# Minibinder design review: a bacterial KTSC domain-containing protein

The target is a KTSC domain-containing protein from bacteria.

Target sequence: MIEWTDIGGSERIVAEAYDAEAETIYVRFPNGVEYWYAACPPHVWEAFTAQGQSRGKYIADHLNHKPRGRHGG

Starting binder: SKKLRKRLKKARKAFIKAAKNDPEVKVSEEGEAALVKLANAEDEDIDGDAEMSALYLGTQSEKVGAKWDEFMDVFGKVTSQ

Predicted complex (target, then binder):
Amino acid sequence: MIEWTDIGGSERIVAEAYDAEAETIYVRFPNGVEYWYAACPPHVWEAFTAQGQSRGKYIADHLNHKPRGRHGG
Amino acid sequence: SKKLRKRLKKARKAFIKAAKNDPEVKVSEEGEAALVKLANAEDEDIDGDAEMSALYLGTQSEKVGAKWDEFMDVFGKVTSQ
């Protein structure tokens, strides 16, 4: 079961979710398009969502080399 | 690989050109800044704020999104060497 959390602030991502069984992070953009990043164990998700963490910088530094894709694309 | 880096430079330019010219893509001030940063970036370097803004541009058009995906695929191959 995937639960989405709304994100505030100036980042382009408006919501995020985590599937612990699939070890997959999901992000949603304002137009409803979603991206997924696999091979993200719980400590990666915790770092990604940590207070003060820039999600865009985290993705660039740590997630872009992981399996990734567009949901609905 | 020199061949992969040539592909990377070409894929980067193709994404930037597609994003600027696609009528389905709305390029905000943040989007414009992101494209400038991408155009000036070194082969293995991506600014995190620029990436997120560029990724959002790619969500607005299937054509632009495909260019982003190709760019990221080549980027991953170059950085994994």

All structures and effects on binding described here come from computation rather than experiment.

## Helix 3 and the surface around target Phe29

The first design makes two swaps in the binder, p.Thr59Glu and p.Trp68Phe. Thr59, on helix 3, rests against target Phe29, Val33 and Tyr35 and hydrogen-bonds to Asn31, while Trp68, on helix 4, only grazes target Tyr35. The pair is predicted to be strongly deleterious, and no reliable binding pose emerges. A charge may be poorly tolerated on this largely nonpolar patch, though either swap could be responsible.

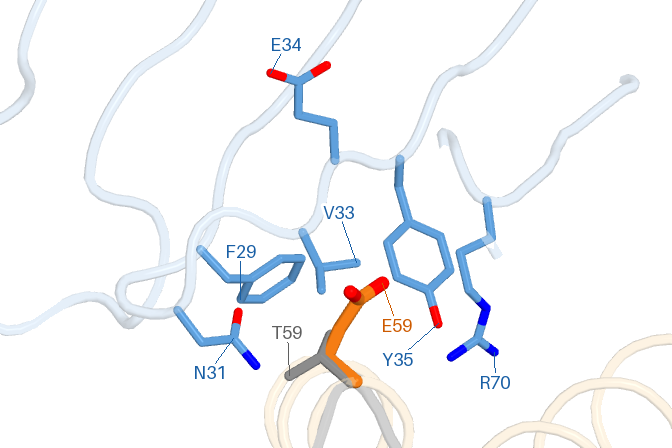
Binder p.Thr59Glu laid onto the earlier design's pose, with the old side chain gray, the new one orange, and target residues including Phe29, Asn31, Val33 and Tyr35 blue. The close-ups each come from a single predicted structure, whose polar contacts are dashed; the text counts only contacts that most of the models share.

Again from the starting binder, p.Met52Tyr is combined with p.Tyr56Glu. Met52 nestles among target Ile13, Phe29, Gly56 and Ile59, and binder Tyr56 lies against target Arg12, Phe29, Pro30 and Asn31. Predicted affinity falls sharply, and the binder cannot be placed with confidence. A rigid ring may crowd the methionine's site, while glutamate would offer little of the tyrosine's flat surface.

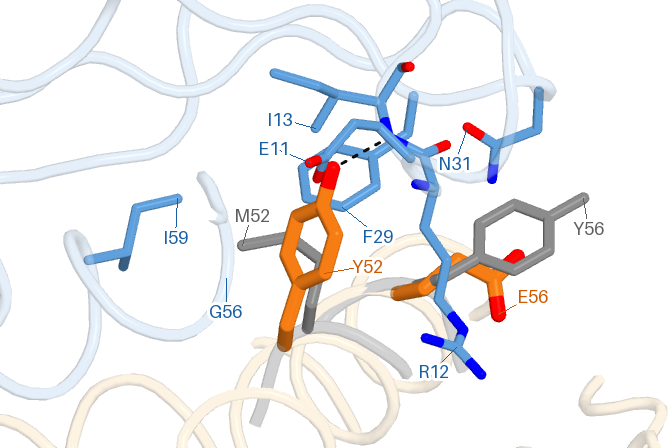
Binder p.Met52Tyr and p.Tyr56Glu with target Arg12, Ile13, Phe29, Asn31 and Ile59.

The next design carries p.Glu51Met and p.Phe75Tyr. Glu51 touches target Ala60 and hydrogen-bonds to Asn64, whereas binder Phe75, on helix 4, has no lasting target contact. This design comes out ahead in the prediction and becomes the best design so far, so both swaps carry forward. Met51 lies against target Gly56 and Ala60, and binder Tyr75 also reaches Ala60. Covering these small residues of the target's helix with uncharged side chains plausibly outweighs the lost hydrogen bond, but the credit cannot be divided.

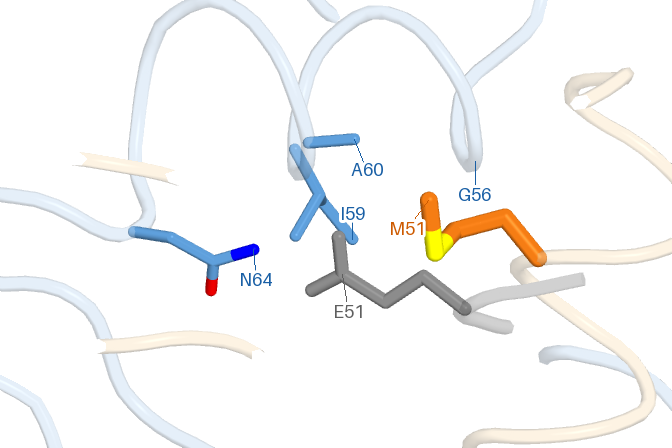
Binder p.Glu51Met beside target Gly56, Ile59, Ala60 and Asn64.

On that background, p.Tyr56Val replaces a ring that contacts target Phe29, Pro30 and Asn31. The swap is predicted to weaken binding and is dropped. Valine touches target Arg12 and Phe29 but misses Pro30 and Asn31, suggesting that it is too short to cover this loop. A new hydrogen bond from binder Tyr75 to target Asp61 apparently does not compensate.

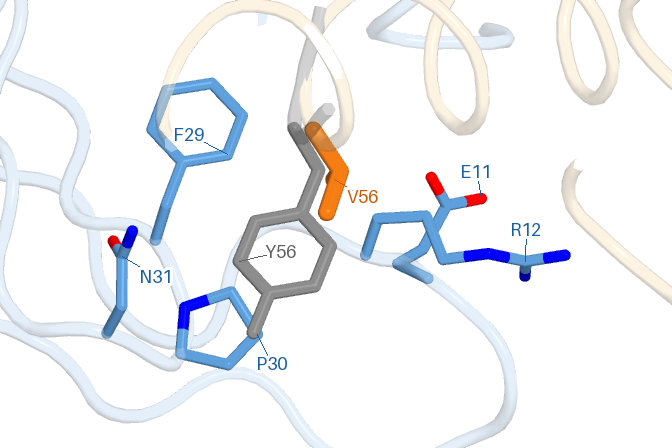
Binder p.Tyr56Val with target Arg12, Phe29, Pro30 and Asn31.

The swap p.Leu55Lys alters a leucine seated against target Phe29 and Tyr35. This design is predicted to bind more weakly. Lysine keeps those contacts and hydrogen-bonds to target Tyr37, and binder Tyr75 again bonds to target Asp61. However, binder Met51 leaves target Gly56 and Ala60, and binder Asp69 loses its hydrogen bond to target Tyr35. Accommodating a charge here may disturb the surrounding fit.

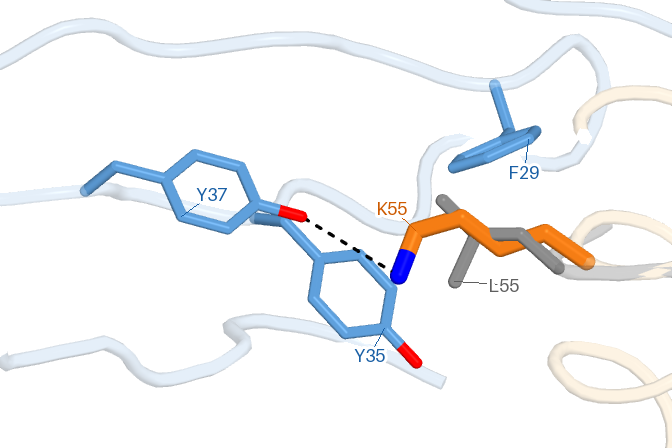
Binder p.Leu55Lys among target Phe29, Tyr35 and Tyr37.

Another design pairs p.Met52Phe with p.Asp69Tyr. Met52 occupies its site between target Ile13, Phe29, Gly56 and Ile59, while binder Asp69 hydrogen-bonds to target Tyr35 and makes a backbone hydrogen bond with Arg68. The pair comes out far behind in the prediction, without a dependable pose. Hydrophobicity alone may be insufficient at position 52, although the change at 69 could also explain the loss.

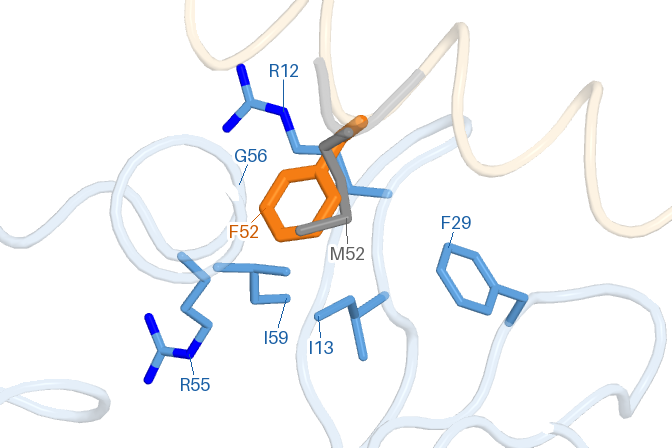
Binder p.Met52Phe surrounded by target Arg12, Ile13, Phe29, Arg55, Gly56 and Ile59.

Next come p.Met51Ser and p.Thr59Leu. Met51 covers target Gly56 and Ala60. Binder Thr59 contacts target Phe29 and Val33, with a hydrogen bond to Asn31 and a backbone one to Arg70. Predicted affinity falls steeply, and the binder's placement becomes uncertain. Serine probably leaves the target helix less covered, and leucine adds bulk while removing threonine's hydroxyl.

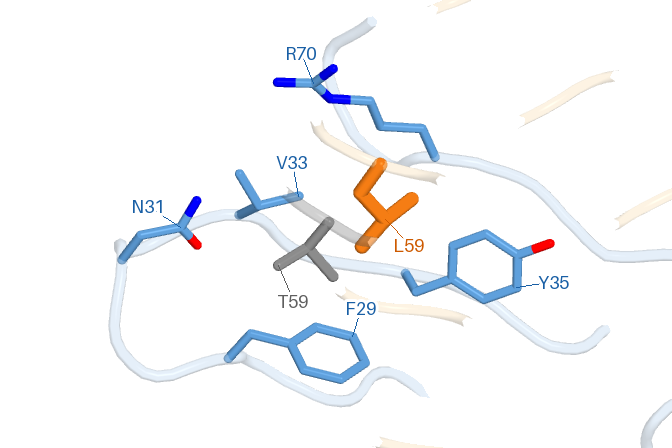
Binder p.Thr59Leu near target Phe29, Asn31, Val33, Tyr35 and Arg70.

The swaps p.Met52Asp and p.Thr59Met change two binder residues that both lean on target Phe29, the threonine also bonding to target Asn31. Together they are predicted to weaken binding greatly, and no trustworthy pose results. Burying aspartate in a nonpolar site would be costly, and methionine may be too long for position 59.

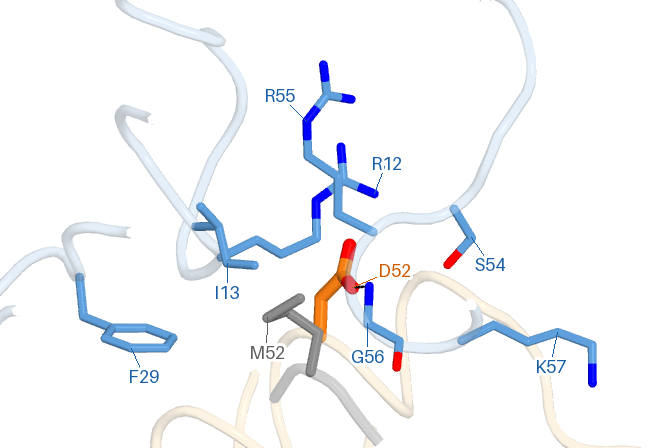
Binder p.Met52Asp with target Arg12, Ile13, Phe29 and the stretch from Ser54 to Lys57.

## The flanking helices and target Arg12 and Arg70

The following design combines p.Glu30Arg with p.Leu55Ser. Glu30, on binder helix 2, forms a salt bridge with target Arg12, and binder Leu55 meets target Phe29 and Tyr35. The combination is predicted to be deleterious and is not kept. Binder Arg30 puts a positive charge close to target Arg12, while the serine retains Phe29 but loses Tyr35. Both repulsion and reduced nonpolar contact may contribute.

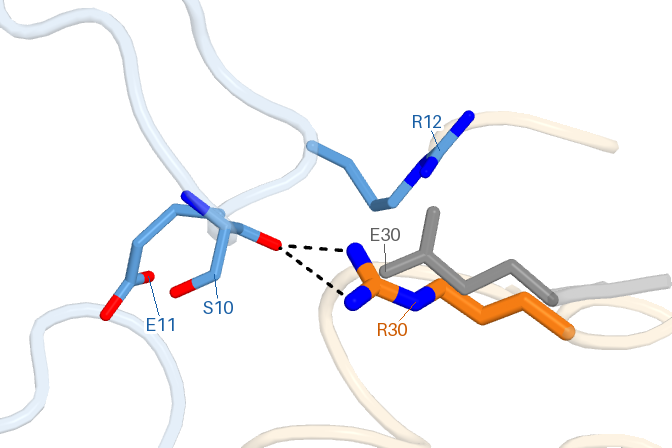
Binder p.Glu30Arg beside target Ser10, Glu11 and Arg12.

On binder helix 1, p.Ile16Val shortens a residue with no persistent target contact. It is predicted to be neutral, and the best design so far stands. Valine also stays clear of the target. Elsewhere, binder Met72 and Tyr75 gain contacts around the target's helix while binder Asp69 loses its hydrogen bonds. These changes may cancel or may simply reflect variation between models.

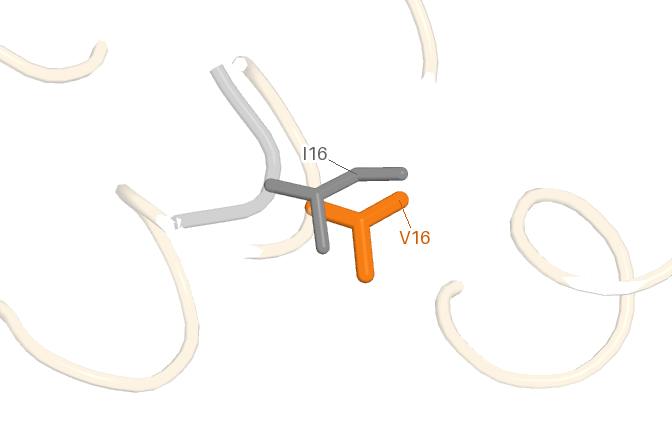
Binder p.Ile16Val, with no target residue near enough to be drawn.

Back on helix 3, p.Gly58Gln adds a side chain where glycine only brushes target Arg70. Predicted affinity rises substantially, making this the best design so far. Gln58 hydrogen-bonds to target Arg70, binder Met51 extends to target Ile59, and binder Tyr75 meets target Asn64, although the bond from binder Asp69 to target Tyr35 disappears. Glutamine likely helps by spanning the gap and offering the arginine an amide oxygen.

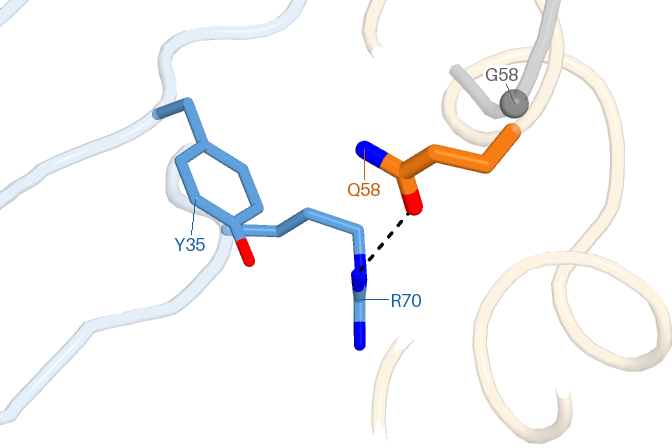
Binder p.Gly58Gln with target Tyr35 and Arg70.

With Gln58 in place, p.Gly48Gln and p.Asp49Trp are made together. Gly48 makes only glancing contact with target Ser54, Gly56 and Lys57, and binder Asp49 lies against target Arg12 in a salt bridge. The design is predicted to bind far more weakly and has no well-defined pose. Glutamine may lack room here, and tryptophan cannot supply the charge that pairs with the arginine.

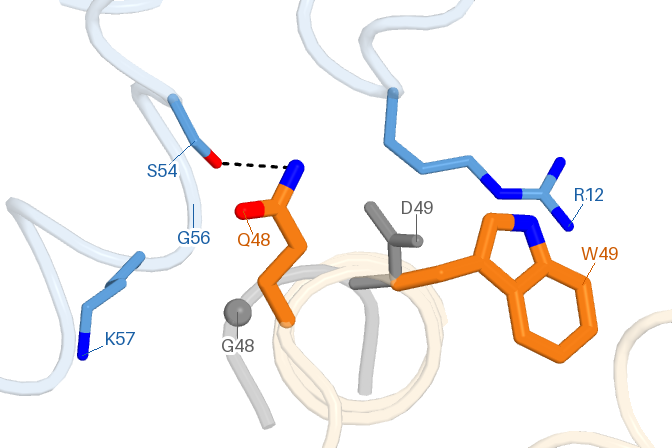
Binder p.Gly48Gln and p.Asp49Trp near target Arg12, Ser54, Gly56 and Lys57.

The next design takes p.Asp49Trp alone, again replacing that salt-bridge partner of target Arg12. It comes out far behind the best design so far in the prediction. Tryptophan hardly engages Arg12, and a new backbone hydrogen bond between binder Gly65 and target Arg70 does not offset the loss. This swap alone is therefore enough for a large penalty, probably through lost charge pairing, added bulk or both. The effect of p.Gly48Gln remains unknown.

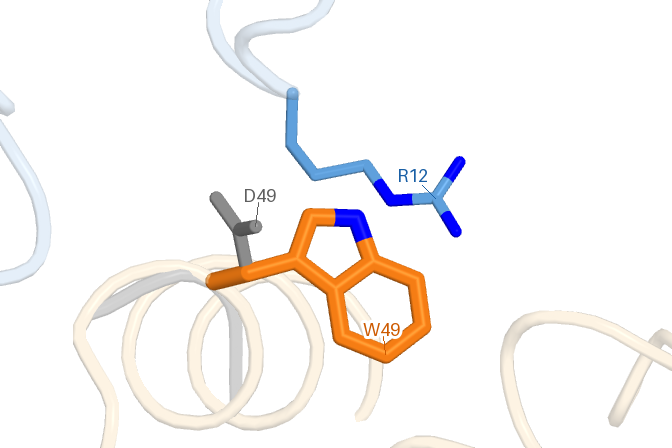
Binder p.Asp49Trp beside target Arg12.

Then p.Gly31Asp is paired with p.Tyr75Phe. Gly31, on helix 2, has no consistent target contact, while binder Tyr75 hydrogen-bonds to the backbone of target Ala60 and touches Asn64. The pair is predicted to be beneficial and gives the new best design so far. Binder Asp31 forms a salt bridge with target Arg12 as binder Asp49 gives up its own, and Phe75 keeps the contact with target Asn64.

Elsewhere, binder Asp45 pairs with target Lys57, binder Trp68 hydrogen-bonds to target Tyr35, and binder Glu30 no longer sits near the like charge of target Glu11. Binder Asp69 loses its backbone bond with target Arg68. Better charge matching is a plausible reason for the gain, but neither swap is tested alone.

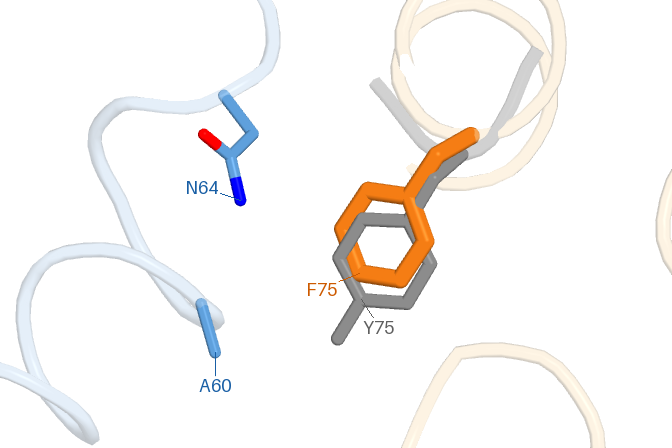
Binder p.Tyr75Phe with target Ala60 and Asn64.

## Helices 3 and 4 along the target's strands

Building on that design, p.Leu55Tyr accompanies p.Gly65Glu. Leu55 now contacts target Phe29, Tyr35 and Ile59, and binder Gly65, on helix 4, just skims target Arg70. Predicted affinity falls a long way, with no credible pose. Tyrosine may overfill the leucine's space, or glutamate may not fit where glycine did.

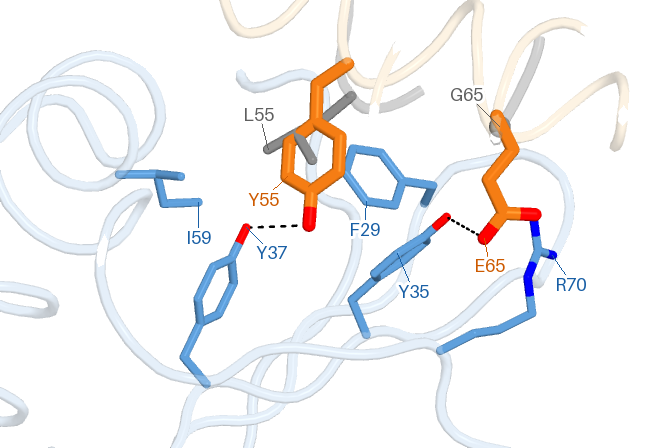
Binder p.Leu55Tyr and p.Gly65Glu with target Phe29, Tyr35, Tyr37, Ile59 and Arg70.

The swaps p.Leu55Ile and p.Gln58Ala change the same leucine and the glutamine that bonds to target Arg70. This design comes out behind in the prediction. Isoleucine keeps the leucine's partners, but alanine scarcely reaches target Tyr35 and Arg70. Among other rearrangements, binder Tyr56 loses target Asn31, and binder Trp68 trades its hydrogen bond to target Tyr35 for simple contact. Losing the Arg70 bond is a likely cause, consistent with p.Gly58Gln, though isoleucine's branching may also matter.

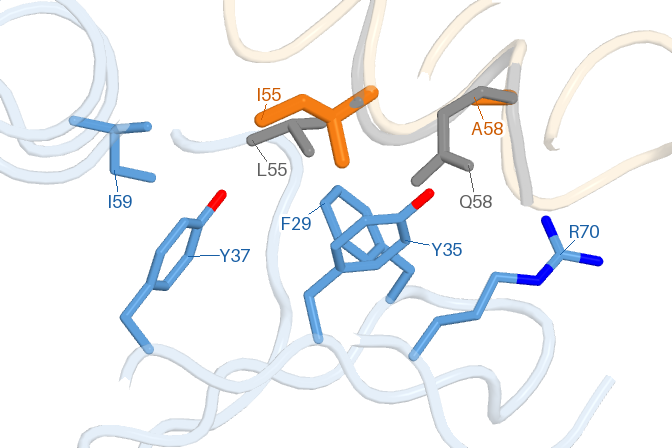
Binder p.Leu55Ile and p.Gln58Ala with target Phe29, Tyr35, Ile59 and Arg70.

Another design joins p.Met52Thr to p.Trp68Tyr. Met52 is enclosed by target Arg12, Ile13, Phe29, Arg55, Gly56 and Ile59, and binder Trp68 bonds to target Tyr35. The swaps are predicted to be severely deleterious. The binder shifts, leaving threonine touching target Arg12 and hydrogen-bonding to the backbone of target Gly56, while the new tyrosine only grazes target Asn64. Contacts form elsewhere, but the salt bridge from binder Asp45 to target Lys57 breaks. Threonine is probably too short for the methionine's site, though the second swap confounds this reading.

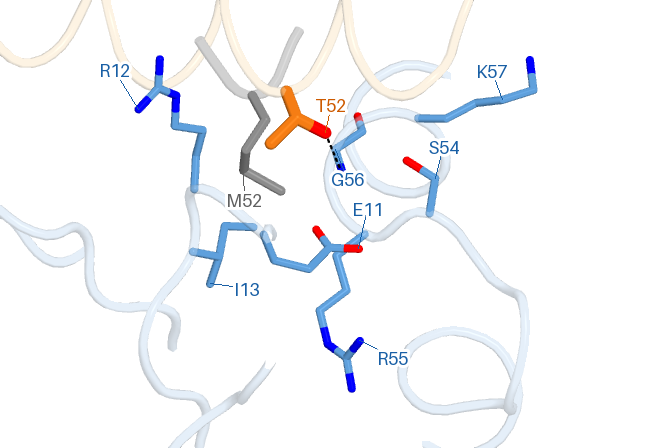
Binder p.Met52Thr near target Arg12, Ile13, Arg55, Gly56 and Lys57.

Within helix 4, p.Asp69Ser is combined with p.Thr79Ser. Asp69 now forms a salt bridge with target Arg70, while binder Thr79 makes marginal contact with target His65. This design is predicted to bind much more weakly. Ser69 makes a backbone hydrogen bond with target Arg68, and binder Ser79 has no stable partner. Binder Thr59 gains a backbone bond with target Arg70, but binder Asp45, Gln58 and Trp68 lose their polar links to the target. The acid at 69 may support this wider network, although its role is not isolated.

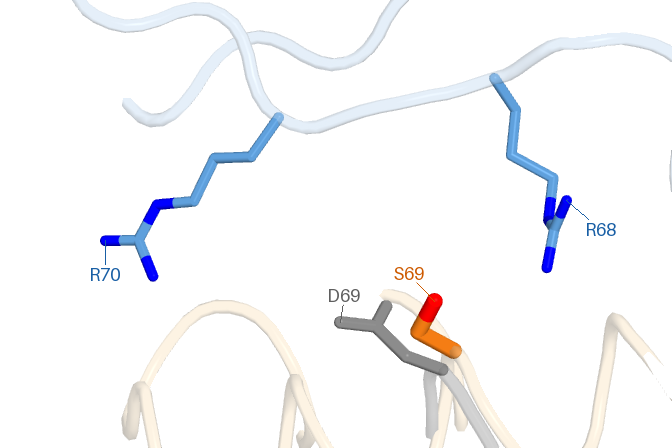
Binder p.Asp69Ser with target Arg68 and Arg70.

The swap p.Asp73Glu lengthens a helix 4 acid that pairs with target Arg68. Predicted affinity is essentially unchanged, and the swap is not carried forward. Glutamate preserves the salt bridge, suggesting that either length serves. Nearby, binder Trp68 gains contact with target Tyr35 and binder Met72 loses a backbone bond with target Arg68.

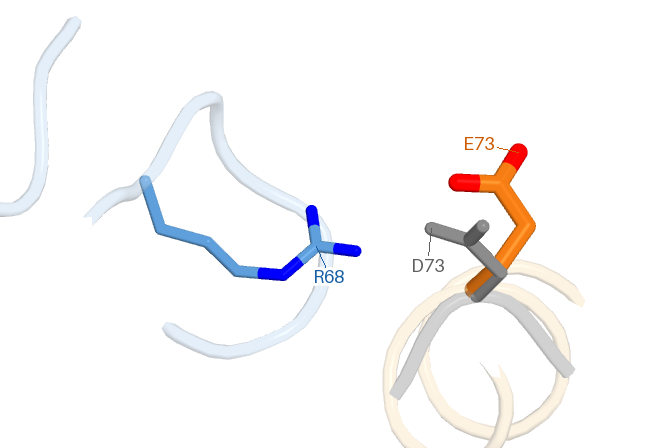
Binder p.Asp73Glu beside target Arg68.

## The interface as a whole

The best design overall carries p.Gly31Asp, p.Glu51Met and p.Gly58Gln, with position 75 back at its original phenylalanine. It is predicted to bind far more tightly than the starting binder, and its interface is modelled with confidence.

Final binder: SKKLRKRLKKARKAFIKAAKNDPEVKVSEEDEAALVKLANAEDEDIDGDAMMSALYLQTQSEKVGAKWDEFMDVFGKVTSQ

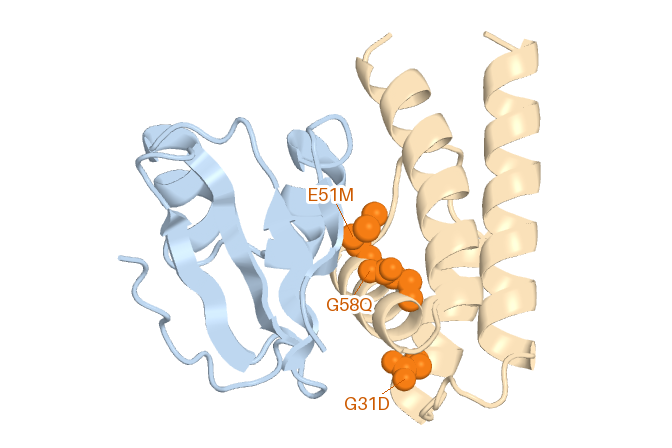
The whole final complex, with the target pale blue, the binder pale orange and the side chains that differ from the start as orange spheres.

The predictions favor a closely fitted, mostly nonpolar face on binder helix 3. Met52, Leu55, Tyr56 and Thr59 gather around target Phe29, and binder Met51 covers the target's helix. That suggests flexible hydrophobic side chains at 51 and 52, leucine at 55, an aromatic ring at 56 and a small hydroxyl-bearing residue at 59. Every design that replaces Met52 or Thr59 falls far behind in the prediction, though each carries a second swap.

Around that center, the predictions favor polar partners for the target's basic residues. The clearest case is binder Gln58 reaching target Arg70. The final model also places binder acids at 31, 45, 69 and 73 against target Arg12, Lys57, Arg70 and Arg68, respectively, with either aspartate or glutamate tolerated at 73. The predictions argue against charges in the nonpolar center, rings at 52 or 55, shortened side chains at 52, 55, 56 or 58, and replacing an acid near target Arg12 with a bulky or positive residue.